Designing a minibinder against a Nitratireductor O-methyltransferase

The binder covers a surface of this O-methyltransferase made of an exposed strand edge and the helices on either side, where hydrophobic patches lie among charged residues. All structures here are computed, and each outcome is a predicted shift in binding rather than a measurement.

Target sequence: MSSKRGQSAEPGSVREVLCLAEEKLEGWCSREKAAALVDLIRQEKPDICVEIGIFGGRSIVPCAAALRENGSGVVYGIETWSPAVATEHFTSEENDAWWKEVDFPGIKRNFLAFIAKHDLTRQIRVLECPSREAYVLFDRIDFLHIDGAHSVFNAAEDVVLYAKKLKVGGIVVLDDIDWPTTGPAHDILKSIADPVLTLTNKDGLPACAFMRKVRN

Starting binder, 69 residues: MPSEEDLEFVRQAADYVRDPDTGRWVFSIRPRELLERAREQGYDTESPEVRARLRDLIGAVPDADAARQ

The two are predicted to dock like this:
Amino acid sequence: MSSKRGQSAEPGSVREVLCLAEEKLEGWCSREKAAALVDLIRQEKPDICVEIGIFGGRSIVPCAAALRENGSGVVYGIETWSPAVATEHFTSEENDAWWKEVDFPGIKRNFLAFIAKHDLTRQIRVLECPSREAYVLFDRIDFLHIDGAHSVFNAAEDVVLYAKKLKVGGIVVLDDIDWPTTGPAHDILKSIADPVLTLTNKDGLPACAFMRKVRN
Amino acid sequence: MPSEEDLEFVRQAADYVRDPDTGRWVFSIRPRELLERAREQGYDTESPEVRARLRDLIGAVPDADAARQ
Repeated sequence: MSSKRGQSAEPGSVREVLCLAEEKLEGWCSREKAAALVDLIRQEKPDICVEIGIFGGRSIVPCAAALRENGSGVVYGIETWSPAVATEHFTSEENDAWWKEVDFPGIKRNFLAFIAKHDLTRQIRVLECPSREAYVLFDRIDFLHIDGAHSVFNAAEDVVLYAKKLKVGGIVVLDDIDWPTTGPAHDILKSIADPVLTLTNKDGLPACAFMRKVRN
Repeated sequence: MPSEEDLEFVRQAADYVRDPDTGRWVFSIRPRELLERAREQGYDTESPEVRARLRDLIGAVPDADAARQ
């Protein structure tokens, strides 16, 4: 227990990386979500993974650690580190005000330093742009994580642009499904994918959907 | 193996951070700029083969830069 923190843990292990990410990275990713991402990547052994929305790296780093353990696959993280996309369409007044106060340059620097320091640059490829500018780079995606801007238009656009490139049998993760504005995006996914796992928020409401694409 | 010219092509669409402890470089790529540069060089960015090549080059830059150290 305490000896793990005070002695060398096995360098580069998924457990070590998850602990370091929780300690050092900004953002939100529950231990349950991180464990689910890791378990699914271990099981699915995807080649091309895409995560829309990095922020501080709390979810992409667990994914990268699992890919490194697999010995194959990469995850592309798509992030602007800018409030412009997060506030370009309505979500809520409180959400828009919050994003405008975020220290994006500091969060970006901390994330990039972390992945360099912990030798994750072979697994994580960073695309610094709005998600609508990056989708054209991909032809087939094996594992897709949608956690970008939460407005009706942004969330639905991410699904439309990226889920069509997800392989049948591939996993898609949609975060923050407890927000009213992500409802249409979730509905589109339900038309092409079956649930695998749904995580709940602290109030017991569905908050993050893991789904398997079953049709085009 | 990617040529130095191919690696430099990707680097011109990248921002860099160097970790002082390890000397390792991290790149953030700007896809619109990368694709525009490819088109300026005459590549058909609508081609899946060209896009796969660009993805491979993005992945190769960190290893090539480590070797240059």

The binder's second strand pairs with the target through backbone hydrogen bonds from Ile29 to target Val126 and Glu128. On one side, its hairpin covers target Leu112, Ile115 and Ala116. On the other, its second and third helices reach the stretch from target Glu133 to Asp139. Each candidate carries binder mutations made on the best design so far, the incumbent, and is ranked against it.

The first candidate, R55K+I58V, ranks far worse. In the third helix, Lys55 still lies against target Tyr76, Leu137 and Phe138, but it trades arginine's hydrogen bonds to target Arg125 and Leu137 for one to Tyr76 and loses the Asp139 salt bridge. The shorter Val58 only grazes Arg125, where isoleucine rested. Either mutation could be responsible.

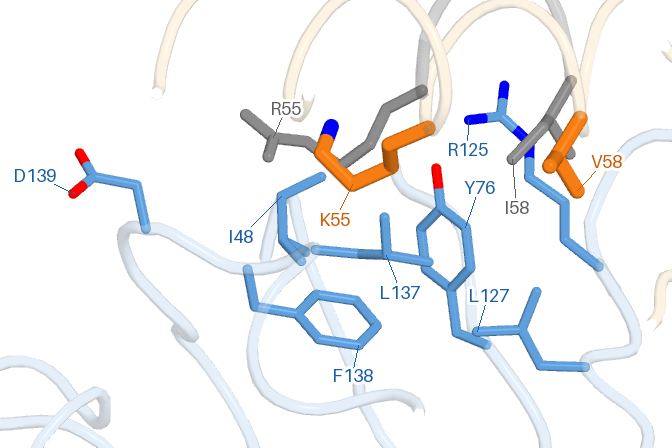
R55K+I58V near target Tyr76, Arg125 and Leu137, with old side chains gray, new ones orange and target residues blue. Only one of the repeated predictions is pictured each time, with dashes for its possible hydrogen bonds; the text counts only contacts that most of the models share.

L35F+A52R ranks better and becomes the incumbent. In the second helix, Leu35 scarcely reaches target Val136, whereas Phe35 covers both Val136 and Leu137. In the third, Arg52 forms a salt bridge to target Asp139 where alanine had no lasting contact. Hydrophobic burial and charge pairing may both help.

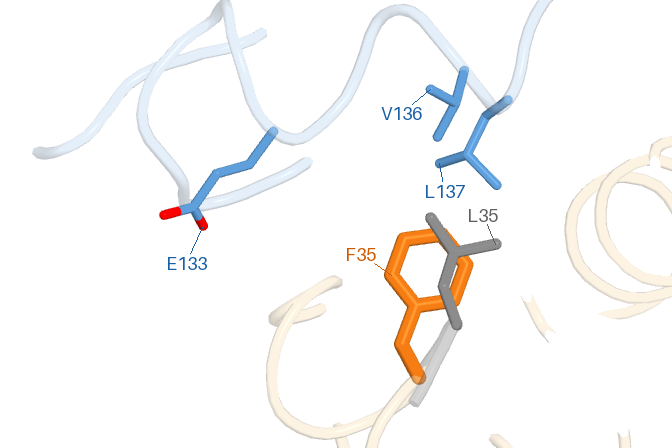
L35F beside target Glu133, Val136 and Leu137.

With R30N, in the loop after the second strand, the design ranks far worse. Both side chains merely brush target Glu128, and binder Gly59 and Pro62 even gain contacts with target Arg125. The contacts do not explain the drop.

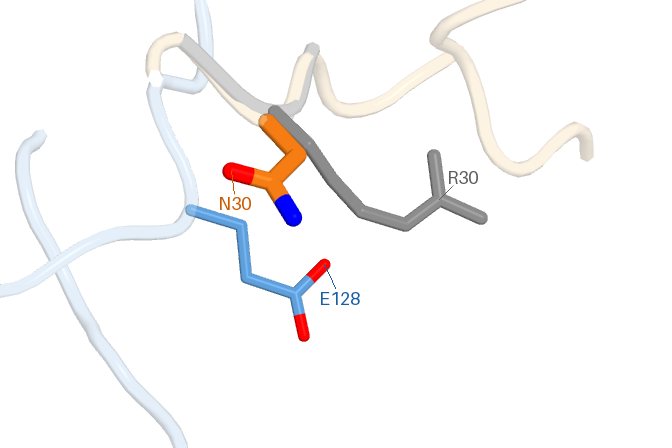
R30N beside target Glu128.

R24K, on the second strand, ranks far worse. Arg24 rests on target Ala116 and Asp119 and hydrogen bonds to the backbone of Ala116 and Lys117 at a helix end. Lysine makes a salt bridge with Asp119 but neither hydrogen bond, suggesting that charge cannot replace arginine's branched array of donors.

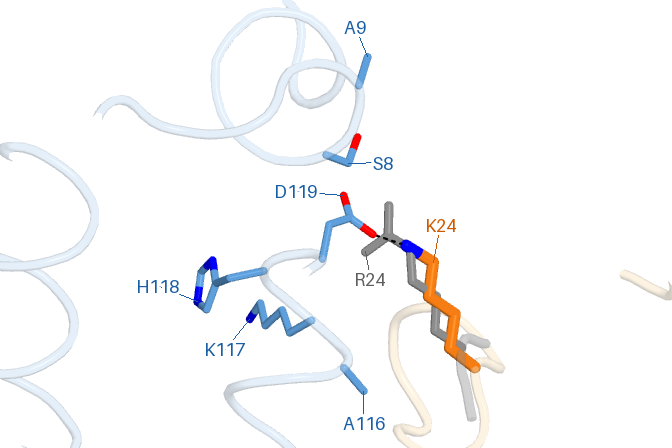
R24K near target Ala116, Lys117 and Asp119.

The pair R24A+R52P ranks far worse. The binder cannot be placed reliably, so its new contacts are unknown. Alanine cannot supply Arg24's side-chain hydrogen bonds, while proline removes the charge that paired with target Asp139 and may distort the third helix.

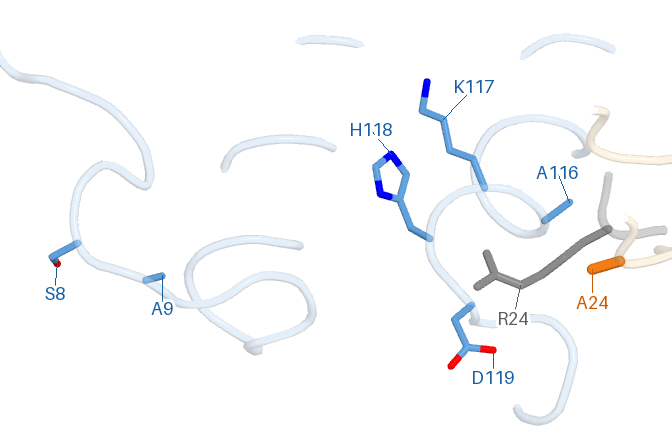
R24A with target Ala116, Lys117 and Asp119.

R32W+F35R, both in the second helix, ranks far worse and also leaves the binder's position uncertain. Plausibly it suffers from removing Arg32's salt bridge to target Glu133, from putting a charge where Phe35 covered the hydrophobic target Val136 and Leu137, or from both.

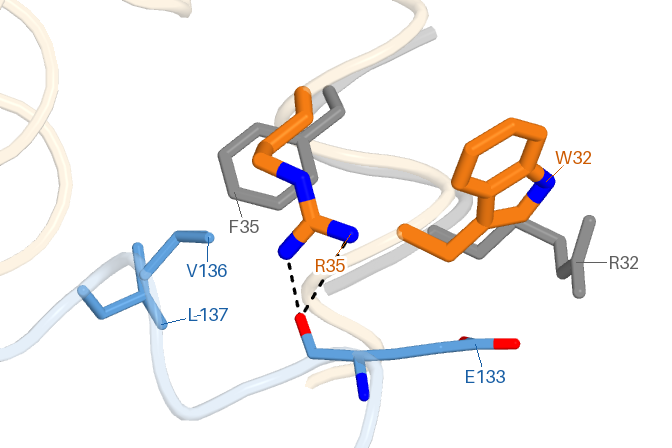
R32W+F35R near target Glu133, Val136 and Leu137.

The strand mutation S28N ranks worse. Like serine, asparagine sits against target Val126 and hydrogen bonds to Glu128, so the contacts offer no clear reason.

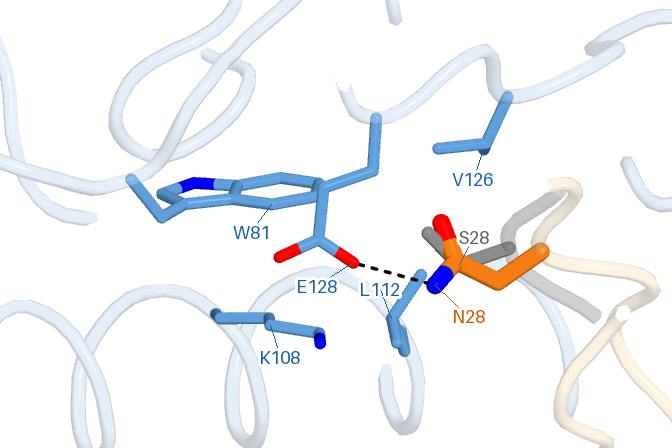
S28N among target Leu112, Val126 and Glu128.

R24Q gives a candidate that ranks far worse. Glutamine hardly meets target Ala116 and makes none of arginine's hydrogen bonds, perhaps because it is too short. Binder Arg55 also loses its bond to the backbone of target Leu137.

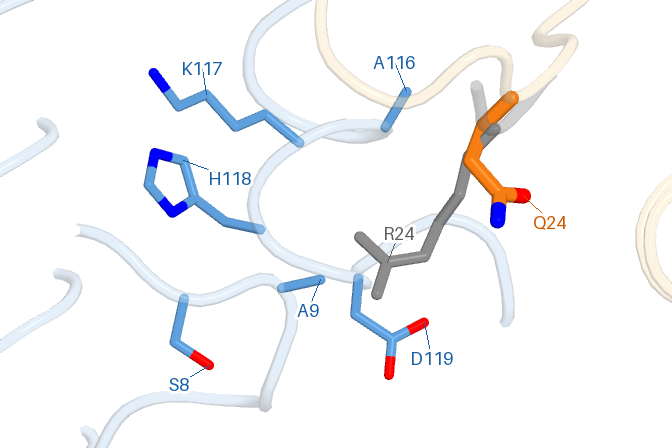
R24Q beside target Ala116, Lys117 and Asp119.

I29Y ranks far better and is carried forward with Phe35 and Arg52. Tyrosine keeps the same backbone pairing with target Val126 and Glu128. The differences lie elsewhere: binder Val17 gains target Ala113, binder Pro62 gains target Thr121 and Arg122, and binder Arg55 stops packing against target Leu137. The ring may help seat the whole binder, although its own contacts do not explain the gain.

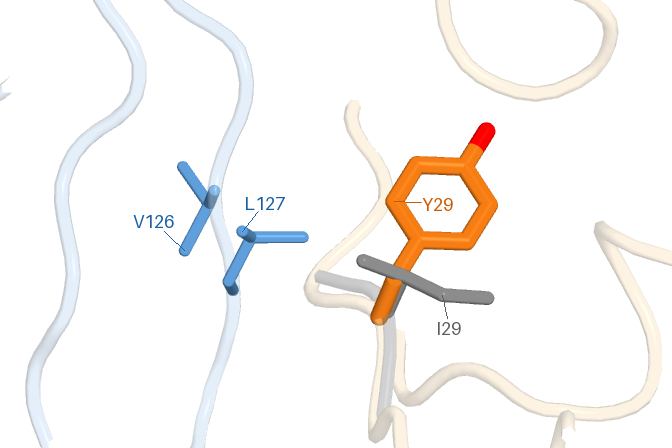
I29Y alongside target Val126 and Leu127.

R24Y+V26M ranks far worse. Tyr24 touches target Ala116 and Lys117 without hydrogen bonding to them. On the same strand, Met26 keeps target Leu112 and adds Ala113, but gives up valine's contacts with Ile115, Ala116 and Thr121. Binder Asp19 also loses its packing on this helix, suggesting a poorer fit for the hairpin.

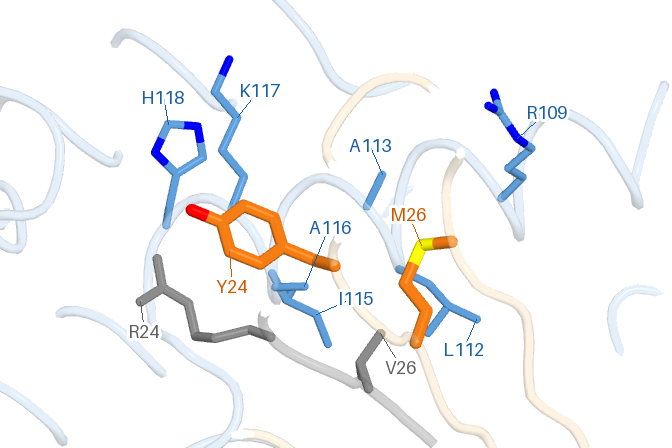
R24Y+V26M near target Leu112, Ala113, Ala116 and Lys117.

R51H+R55L, in the third helix, ranks better, and both mutations join the incumbent. Arg51 only leaned on target Val136; His51 also hydrogen bonds to its backbone and reaches Leu137. Leu55 gives up arginine's hydrogen bond to target Leu137 but extends its packing from Tyr76 to Leu137 and Phe138. Less charged coverage of this hydrophobic patch may outweigh the accompanying loss of binder Arg52's salt bridge to target Asp139.

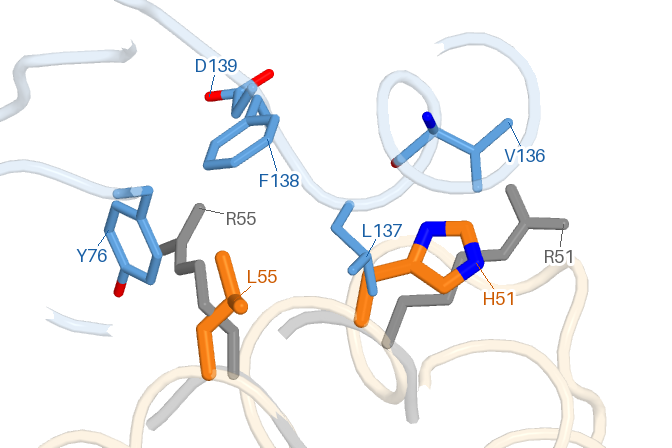
R51H+R55L with target Tyr76, Val136, Leu137 and Phe138.

With R24L+R30E, the candidate ranks far worse. The binder shifts, and neither new residue holds a stable contact. Arg30 sat near target Lys108, so reversing its charge looks attractive, but no salt bridge appears, and Arg24's bonds are gone.

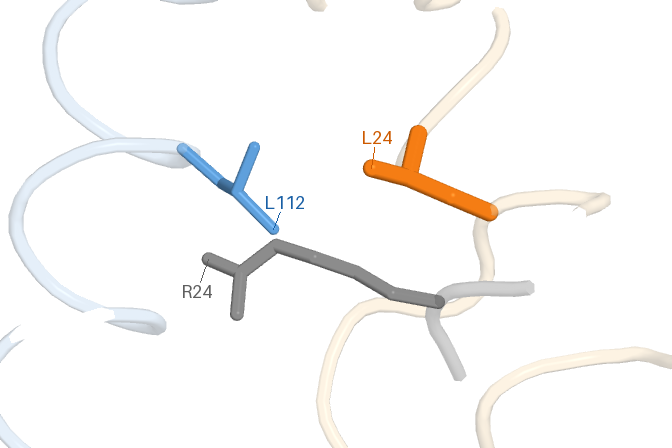
R24L near target Leu112, with the old binder overlaid on the new pose.

R24M+P62L ranks far worse. Methionine retains only the contact with target Ala116, while position 62 in the third helix exchanges target Thr121 for Arg125. Binder Arg52 regains its salt bridge, apparently too little to offset the lost polar bonds and reduced hairpin packing.

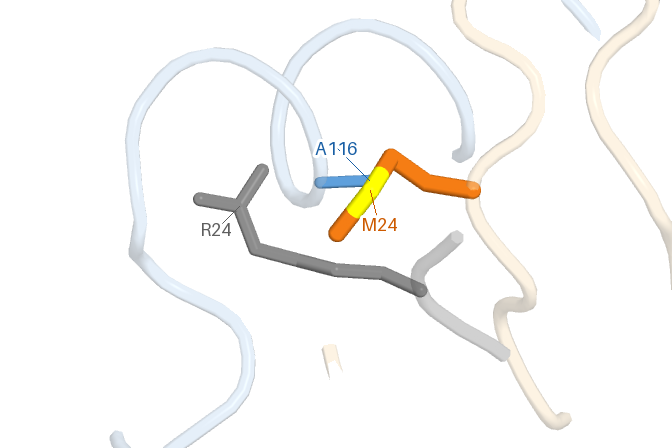
R24M near target Ala116, with the old binder overlaid on the new pose.

The combination R24I+Y29Q ranks far worse, with no dependable placement of the binder. It alters both the residue that grips the target's helix end and the one that pairs with its strand, so this candidate cannot separate their effects.

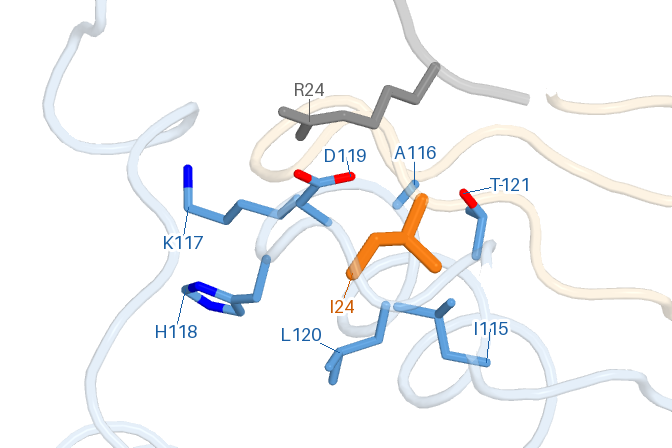
R24I near target Ala116, Lys117 and Asp119, with the variant overlaid on the earlier pose.

W25L ranks about the same, and the incumbent stays. Either side chain on the second strand only skims target Thr121, consistent with a position that adds little to the interface.

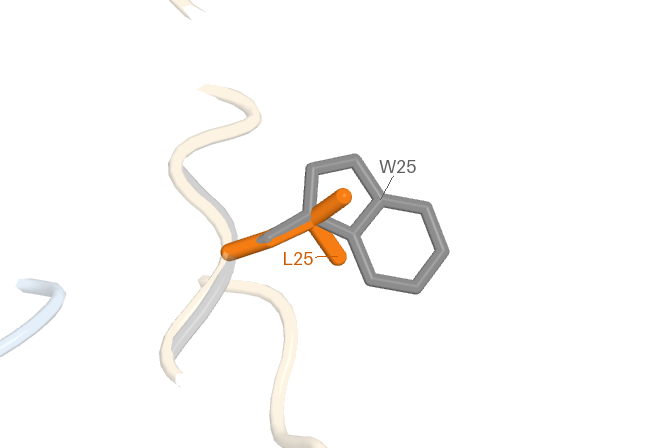
W25L, with no target residue close enough to draw.

Y29N ranks far worse. Asparagine keeps the backbone pairing with target Glu128 but loses that with Val126, and binder Arg24 loses its bond to target Lys117. Asparagine favors strands less than tyrosine or isoleucine does, which may be how a side chain disturbs backbone bonds.

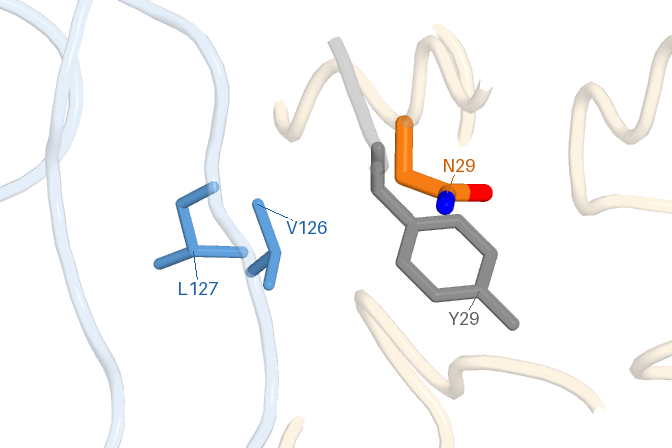
Y29N alongside target Val126 and Leu127.

On its own, Y29Q ranks far worse. Position 29 loses its pairing with target Val126 and Glu128 altogether, and binder Asp21 loses a salt bridge to target Lys117. As with asparagine, a polar amide seems unable to hold this strand in place.

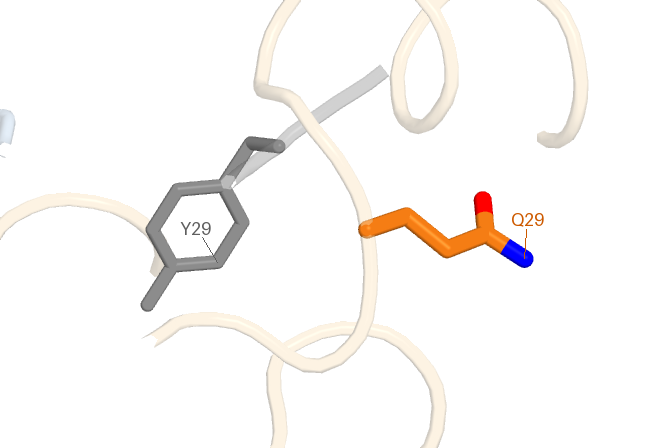
Y29Q, with the old binder overlaid on the new pose and no target residue close enough to draw.

R24K+R30N ranks far worse, as each mutation did separately. Lys24 keeps only the salt bridge to target Asp119. Asn30 removes the like-charge encounter with target Lys108, yet binder Asp15, Val17 and Asp19 all lose packing along the target helix.

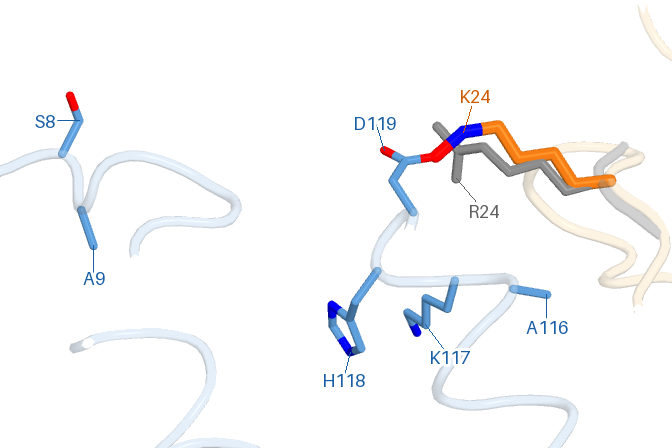
R24K with target Ala116, Lys117 and Asp119.

The best design overall carries I29Y+L35F+R51H+A52R+R55L. It ranks far better than the start, and its interface is predicted with confidence.

Final sequence: MPSEEDLEFVRQAADYVRDPDTGRWVFSYRPRELFERAREQGYDTESPEVHRRLLDLIGAVPDADAARQ

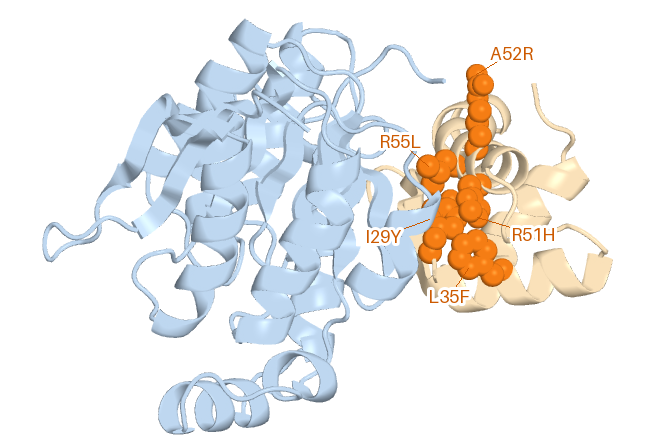
The whole final complex, with the target pale blue, the binder pale orange and side chains that differ from the start as orange spheres.

Against this target, the predictions favor a binder strand paired with target Val126 and Glu128, with tyrosine at binder position 29 and serine rather than asparagine at 28. At position 24 they favor arginine, which can both bond to the backbone of target Ala116 and Lys117 and pair with Asp119. Nearby, binder Val17 and Val26 cover the hydrophobic helix face around target Leu112.

Over target Tyr76, Val136, Leu137 and Phe138, the predictions favor hydrophobic or aromatic side chains: binder Phe35, His51 and Leu55, although none was tested alone. Binder Asp21, Arg32 and Asp63 supply opposite charges for target Lys117, Glu133 and Arg122, whereas binder Arg52 ends without its salt bridge and position 25 tolerates leucine. The predictions argue against replacing binder Arg24, even with lysine, against amide side chains at 29, and against asparagine at 30, however little that residue appears to touch.